# Reading a nanobody interface on a surface-adhesin protein E-like domain

The binder covers a patch of β-strands bearing aromatic, aliphatic and charged side chains, bordered by loops and the start of a helix. This surface belongs to the target, a surface-adhesin protein E-like domain-containing protein from Nitrospirota. The binder is a nanobody of 116 residues.

Target sequence: MLGNKPGLCLLVASLGMLHGVAWAEWMAIDAQFQSHPLQTAYIDPGTIRREGNLVVLSAVIDWKTMQGGRTPTRFYSTKMTKQFDCVEKRVRTLAATDYDHHMGTGEVIGGGVPASEGHWVTIAPGTLNQGLWETACRKG

Starting nanobody: QVQLQESGGGLVQPGGSLRLSCAASGDTFRIFIMGWYRQSPGKQRELVATILSNGLTAHVYSVKGRFTISRENAKNAWYLQMNSLKPEDTGVYYCHALMRDYNDSWGQGTQVTVSS

Structure prediction before any mutation:
């Protein structure tokens, strides 16, 4: 009997147990905070790290149309590392990198913000940053 | 950080014109994309017109040919010229600025009312 099933069953069970972790996917922020119809902002929930009142996460901004100036500065997405203060409702951008394909894939085109210039800014109502903050700082 | 202030709204009859202005102050050199948005009663805020990162302008279909977004770099100001106004154009008009680090700012809005 060619019982090639035992190894496959174990692999299926292992994949099932890793599904939640291995399938950490980009999650779009609430539609009310998606300001520009040609872009969509996403968070990777698997990158959320909490230290006291501070939360760090990765986000991606994905454009339906190519952005930037003339070649080679053209890009379709930007992947960012943002840090949130959940008590003072402030945010700063620690890193931002432009990519020539969607969803932070393809070639790195460049970054728009040096990490040393990540200043804290207040999160105002209705902003993109509020949408990111709601996901970063919401407990339930 | 950028602060935005809209002006130029008001009451106008159908077929009339208005010009909205958005004055920007603060770290305006980092502004990446600008847009004009509107919120009609009972509806979600929607884009009306935008200046994209490559400098090209885009308008939603419902205002194309009637509205024109423009920029005056010397004054750190953006404009929405609204012609052939219709009652469905009634709403609060907001200016929005997106920085290169994707921090964003909204103005407080200016009311546009188009009624016979």

Residues are numbered sequentially along each chain, not by an antibody scheme. All structures and binding effects here are computed, not measured. Each mutant is built on the template, the best design so far, and compared with it.

## CDR2 at the loops and CDR3 on the strands

The first mutant changes Ser53 to Thr and Tyr102 to Leu. Ser53, in CDR2, hydrogen-bonds to target Gln67 and the Gly68 backbone. Tyr102, in CDR3, lies against target Ile61, Trp63, Thr78, Met80 and Leu128, with hydrogen bonds to Trp63 and Thr78. The predicted effect on binding is strongly detrimental. No reliable binding geometry emerges, so new contacts cannot be assigned.

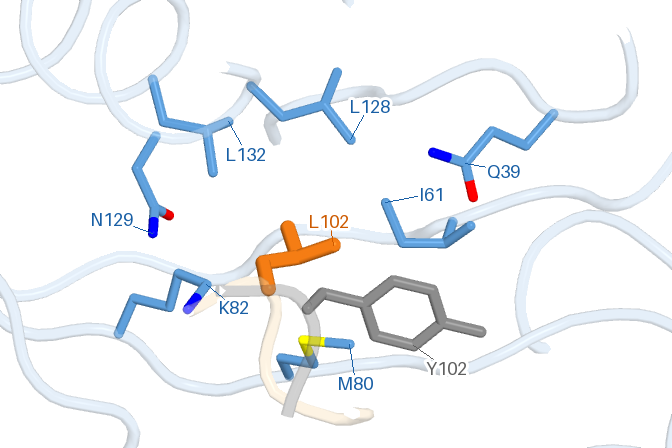
Tyr102 to Leu near target Ile61, Met80 and Leu128, with the old side chain gray, the new one orange and target residues blue. Each close-up shows one of several predicted models, with close polar atoms joined by dashes; the text counts only contacts that most of the models share.

Ser53 to Lys with Tyr102 to Leu alters the same contacts. According to the prediction, this variant binds far worse than the template, again without a dependable placement. The shared leucine, lacking tyrosine's ring and hydroxyl, is a plausible cause, but both mutants also give up Ser53.

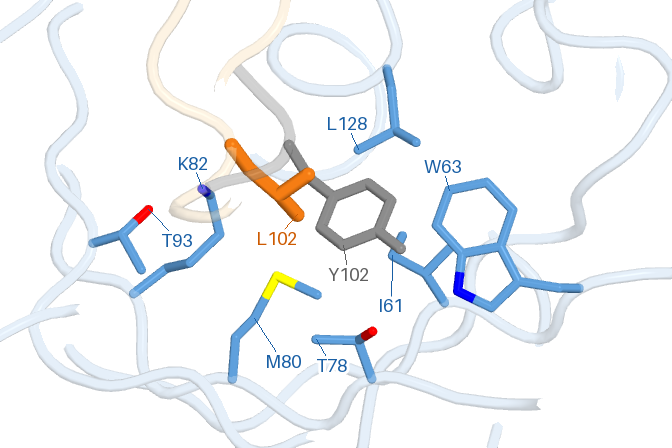
Tyr102 to Leu among target Ile61, Trp63, Thr78 and Met80.

Next come Leu52 to Phe and Met99 to Gln. Leu52, in CDR2, only grazes target His36, Leu38 and Gln67, while Met99, in CDR3, has no stable partner. This form is predicted to grip the target much more tightly and becomes the template. Phe52 rests against target His36 and Leu38, although Ser53 loses its hydrogen bonds. The larger ring may fill space that leucine leaves open, but its effect is not separated from that of Gln99.

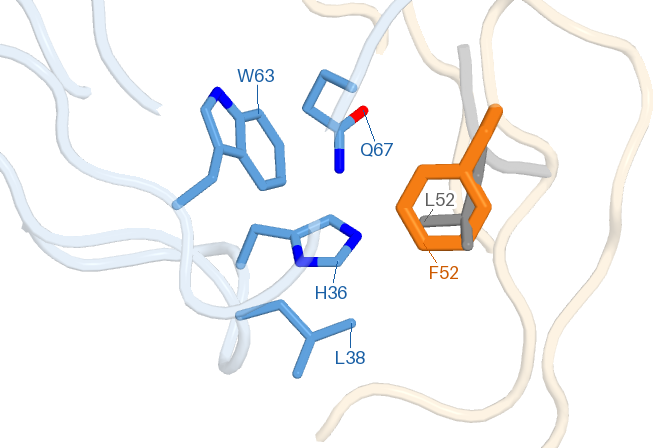
Leu52 to Phe beside target His36, Leu38, Trp63 and Gln67.

Another mutant combines Arg30 to Ala, Phe52 to Thr and Asn54 to Thr. Along with the ring against target His36 and Leu38, this replaces light touches from Arg30 in CDR1 to target Pro114 and Ala115, and from Asn54 to target Gly68. Predicted affinity roughly equals that of the template, which is kept. None of the new residues holds a steady contact, and binder Thr50 and Leu98 lose theirs. The contacts do not explain this tolerance, which cautions against calling Phe52 essential.

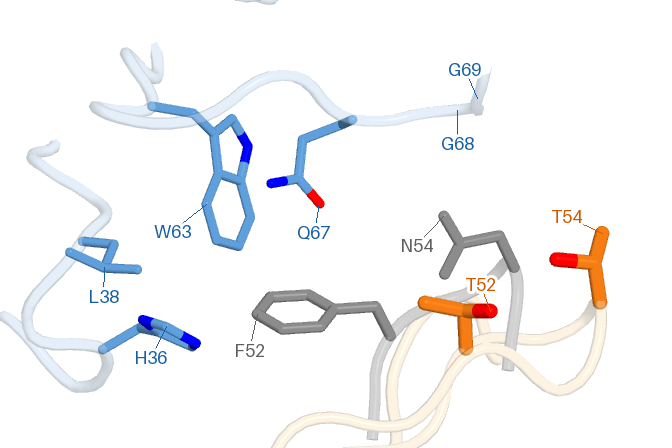
Phe52 to Thr and Asn54 to Thr near target His36, Leu38 and Gly68.

## The histidine loop and the start of the helix

Ala58 to Tyr is paired with Asp104 to Glu. Ala58, in CDR2, makes no lasting contact. Asp104, in CDR3, touches target Thr127 and Leu128 and hydrogen-bonds to the Leu128 backbone. The computed effect is favorable, and both mutations enter the template. Tyr58 covers target His36 and Leu38, while Phe52 moves to target Trp63 and Pro72. Glu104 keeps the backbone bond. Broader aromatic coverage may explain the gain, though the longer acid could contribute.

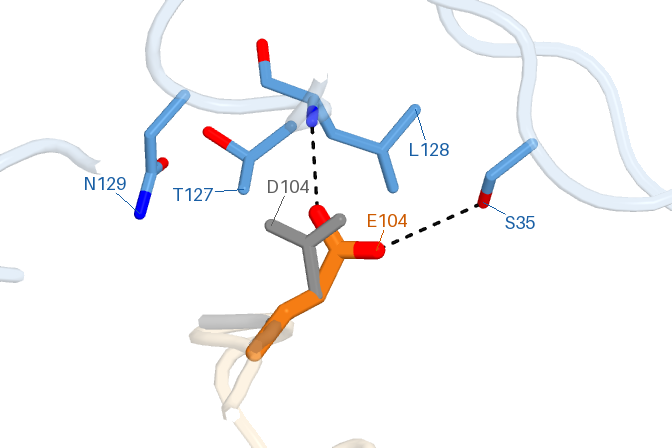
Asp104 to Glu beside target Ser35, Thr127, Leu128 and Asn129.

## Around target Trp63

Phe52 to Ile, Leu56 to Ile and Tyr102 to Phe come together. Phe52 meets target Trp63 and Pro72, Leu56 also touches that proline, and Tyr102 hydrogen-bonds to target Trp63 and Thr78. The variant is predicted to bind far worse than the template and has no trustworthy docked arrangement. Preserving hydrophobic character appears insufficient when shape and hydrogen bonding change.

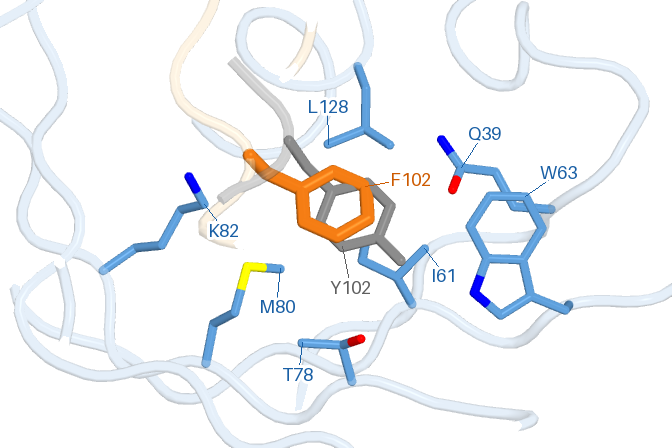
Tyr102 to Phe among target Ile61, Trp63, Thr78 and Met80.

Arg100 to Lys accompanies Tyr102 to Phe, changing the CDR3 residue that forms a salt bridge with target Asp98 and removing the tyrosine hydroxyl. This form is expected to grip much less tightly. Lys100 retains the bridge and touches target Val113. Phe102 loses the hydrogen bonds and gains target Ala41, Lys82 and Leu132 as neighbors, suggesting that the hydroxyl helps secure the ring.

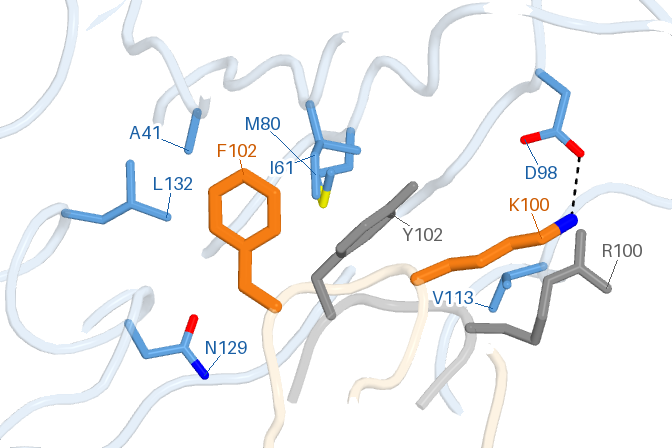
Tyr102 to Phe and Arg100 to Lys with target Ile61, Met80, Asp98 and Val113.

Phe52 to Trp and Glu104 to Ser alter the ring against target Trp63 and Pro72 and the acid bonded to the target's Leu128 backbone. The modelled affinity trails that of the template. Trp52 stays against target Trp63 and bonds to Gln67, but Ser104 only skims the surface. Serine may be too short to replace glutamate, and the bulkier ring may disturb its neighbors.

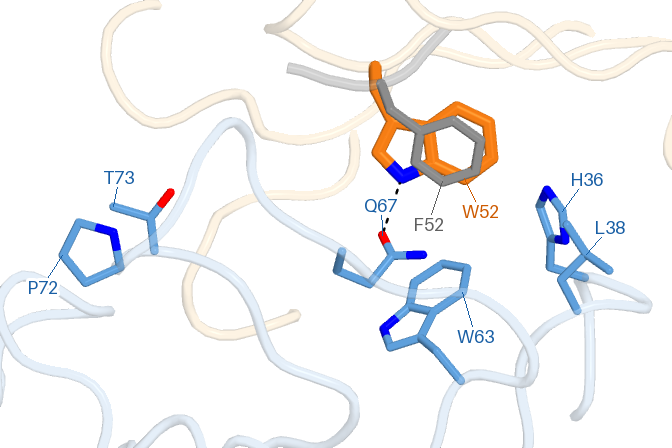
Phe52 to Trp near target Trp63, Gln67 and Pro72.

The next mutant carries Phe32 to Met, Asn54 to Arg and Tyr102 to Ile. Phe32, in CDR1, leans on target Thr73 and Phe75, Asn54 bonds to the target's Pro72 backbone, and Tyr102 occupies its site on the strands. The predicted effect is severely detrimental. The binder shifts, Met32 meets target Trp63, and Arg54 hardly engages. Ile102 still touches target Ile61, Met80 and Leu128, so nonpolar contact probably cannot make up for the missing rings and hydrogen bonds.

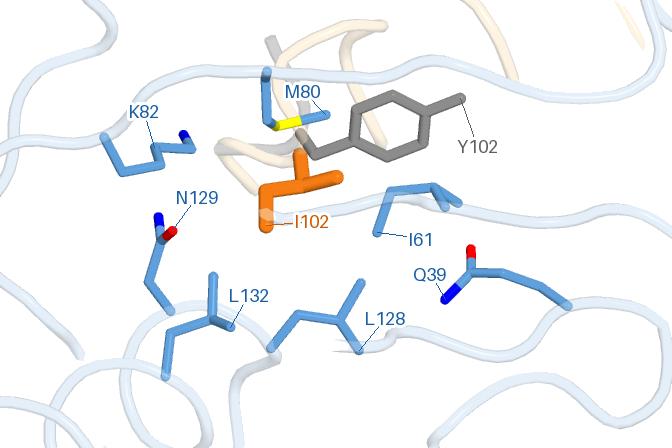
Tyr102 to Ile among target Ile61, Met80, Lys82 and Leu128.

Arg30 to His is combined with Phe52 to Trp. Arg30 brushes target His119, and Phe52 spans target Trp63 and Pro72. By the prediction, this variant binds worse than the template. His30 has no steady partner, and both Trp52 and Leu56 lose target Pro72. Both Trp52 mutants lose these proline contacts, suggesting that an indole fits poorly, although neither tests it alone.

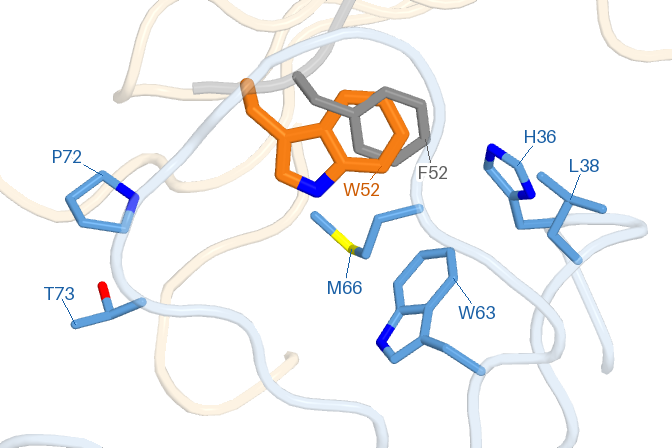
Phe52 to Trp beside target Trp63, Met66 and Pro72.

## CDR2 against target His36 and Leu38

Thr50 to Ile and Tyr58 to Leu change neighbors of target His36. Thr50 hydrogen-bonds to it, while Tyr58 lies against it and target Leu38. The resulting form has a weaker predicted grip. Ile50 touches target Leu38 instead of the histidine, and Leu58 makes only glancing contact. Isoleucine cannot supply a side-chain hydrogen bond, and leucine probably lacks the ring's reach.

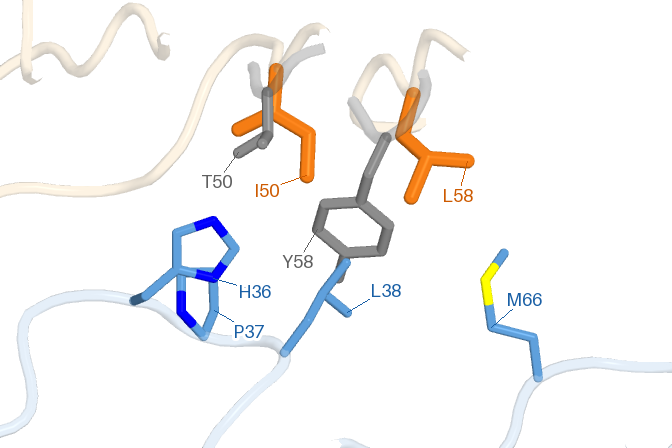
Tyr58 to Leu and Thr50 to Ile near target His36, Pro37, Leu38 and Met66.

## The strand surface and its borders

Tyr102 to Asn comes with Asn103 to Met. Next to the tyrosine's site on the strands, Asn103 hydrogen-bonds to target Lys82 and Asn129. Computed affinity falls far below the template's. Asn102 retains only target Ile61 and Leu128, while Met103 touches target Val121. Lost aromatic surface and lost hydrogen bonds probably both matter.

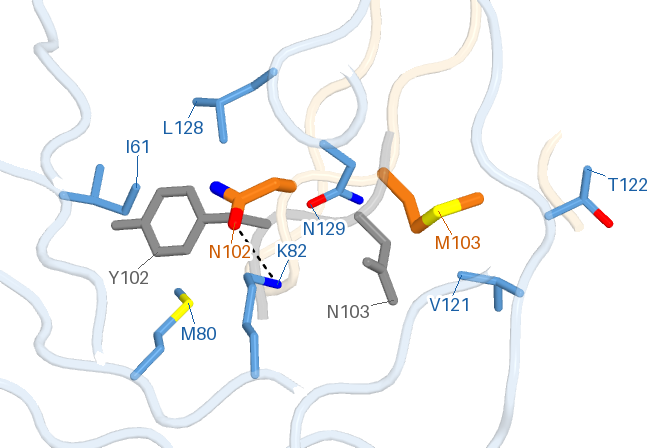
Tyr102 to Asn and Asn103 to Met with target Ile61, Lys82, Val121 and Asn129.

Asp101 to Ser joins Tyr102 to Phe. Asp101 bonds to target Thr93 and, through its backbone, to target Lys82, while Tyr102 bonds to target Trp63 and Thr78. The modelled effect is detrimental. Ser101 holds both partners through its backbone, and Phe102 stays against target Trp63 and Thr78 without bonding to them. The missing hydroxyl is a likely cause, though the lost charge may also count.

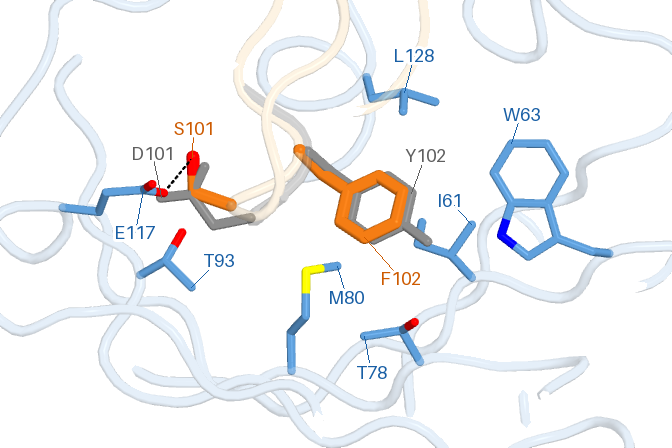
Tyr102 to Phe and Asp101 to Ser near target Trp63, Thr78 and Thr93.

Ile33 to Val, Leu56 to Arg and Leu98 to Ile involve all three CDRs. Ile33 contacts target Trp63, Leu56 contacts target Pro72, and Leu98 just reaches target Gln39. This variant is predicted to bind better than the template and replaces it. The binder shifts: Val33 keeps target Trp63, Ile98 meets target His36, and Arg56 only brushes target Met66. Phe32 gains target Trp63 and Gln67, and Phe52 also reaches that glutamine. The benefit may come from this reseating, which cannot be assigned to one mutation.

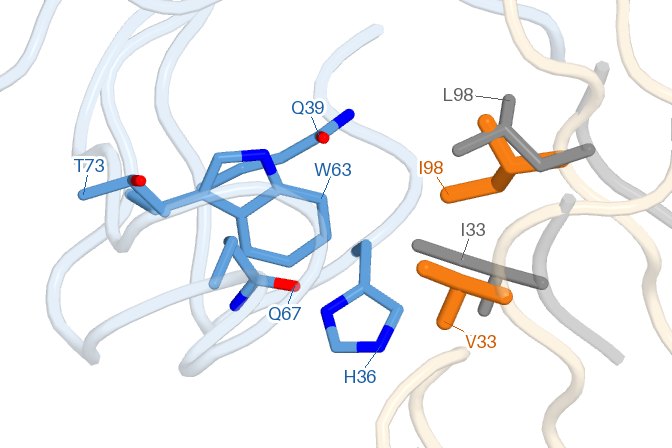
Ile33 to Val and Leu98 to Ile near target His36, Gln39 and Trp63.

Phe32 to Leu, Ile98 to Phe and Glu104 to Phe follow. Phe32 now touches target Trp63, Gln67 and Phe75, Ile98 touches target His36, and Glu104 bonds to target Ser35 and the Leu128 backbone. This form is predicted to grip far less tightly, and its position on the target is uncertain. Crowding by the new rings or loss of glutamate's bonds could be responsible.

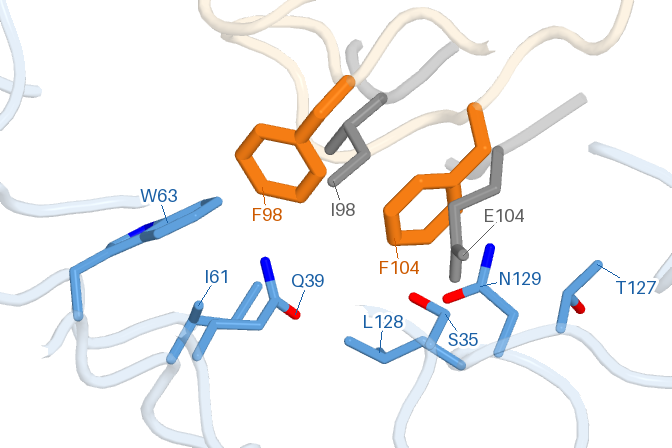
Glu104 to Phe and Ile98 to Phe with target Ser35, Gln39, Trp63 and Leu128.

## The polar partners of CDR3

Arg100 to Asp with Tyr102 to Phe reverses the charge facing target Asp98 and removes the hydroxyl beside target Trp63. The expected affinity trails the template's. Asp100 forms no salt bridge and scarcely reaches target Ala115, while Phe102 keeps the ring contacts without the hydrogen bond. Either polar loss could account for the decline.

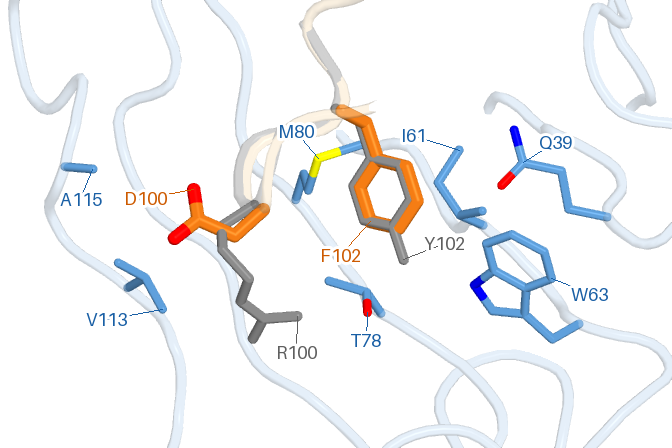
Tyr102 to Phe and Arg100 to Asp near target Trp63, Thr78, Val113 and Ala115.

Thr50 to Ala, Asn103 to Ala and Glu104 to Gly shorten residues that bond, respectively, to target His36, to target Asn129, and to target Ser35 and Leu128. The computed effect is strongly detrimental, with no convincing bound arrangement. These hydrogen bonds may matter collectively, and glycine may also loosen CDR3.

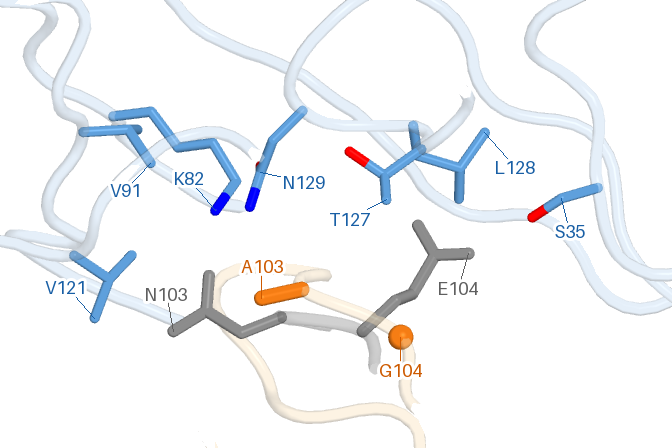
Glu104 to Gly and Asn103 to Ala beside target Ser35, Leu128 and Asn129.

Asn103 to His and Glu104 to Tyr put rings in place of the partners of target Asn129, Ser35 and Leu128. According to the prediction, the variant binds worse than the template. His103 lies against target Val91 and Val121. Tyr104 bonds to target Gln39 and still touches Thr127 and Leu128. These contacts apparently do not repay the loss of the original hydrogen bonds.

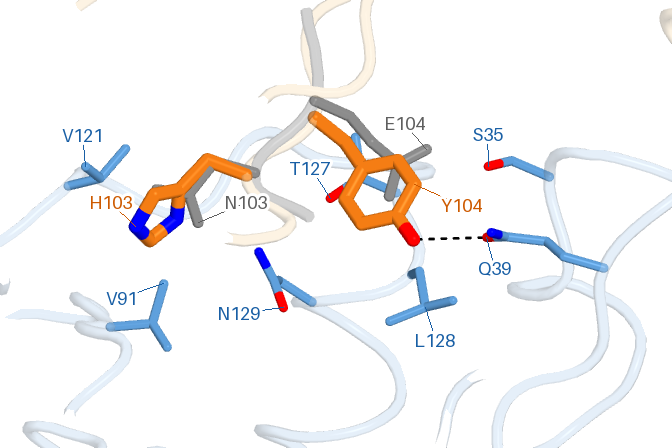
Glu104 to Tyr and Asn103 to His near target Gln39, Val91, Val121 and Leu128.

## The interface as a whole

The best design carries Ile33 to Val, Leu52 to Phe, Leu56 to Arg, Ala58 to Tyr, Leu98 to Ile, Met99 to Gln and Asp104 to Glu. It is predicted to bind far better than the starting nanobody, with a confidently modelled interface.

Final nanobody: QVQLQESGGGLVQPGGSLRLSCAASGDTFRIFVMGWYRQSPGKQRELVATIFSNGRTYHVYSVKGRFTISRENAKNAWYLQMNSLKPEDTGVYYCHAIQRDYNESWGQGTQVTVSS

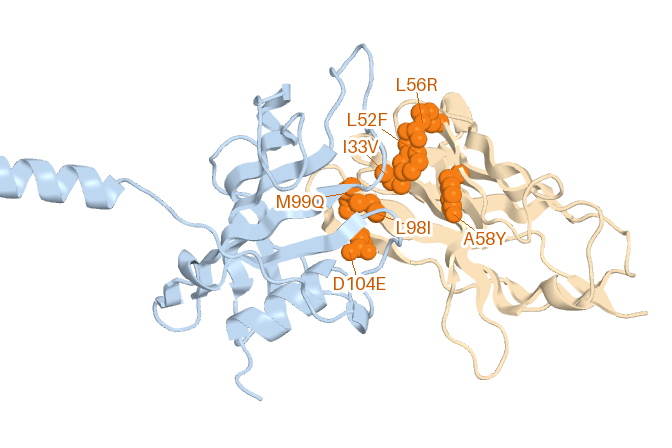
The final complex, with the target pale blue, the binder pale orange and side chains that differ from the start as orange spheres.

The predictions favor a CDR3 that sets Tyr102 against target Ile61, Trp63, Thr78 and Met80, supplying both a ring and a hydroxyl. Every mutant replacing it fares worse, even with phenylalanine, although each carries other mutations too. Around it, they favor polar side chains matched to their partners: Arg100 for target Asp98, Asn103 for target Asn129, and an acid at 104 for the target's Leu128 backbone.

Toward the target's loops, the favored combination has aromatic residues at binder positions 32, 52 and 58, a hydrogen-bonding Thr50, and compact branched residues at 33 and 98. Position 52 has some latitude, since threonine is tolerated in one combination. With the caution that every mutation comes in company, the predictions argue against tryptophan at 52, against replacing Tyr102, and against trading the polar side chains at 103 and 104 for very small or bulky ones.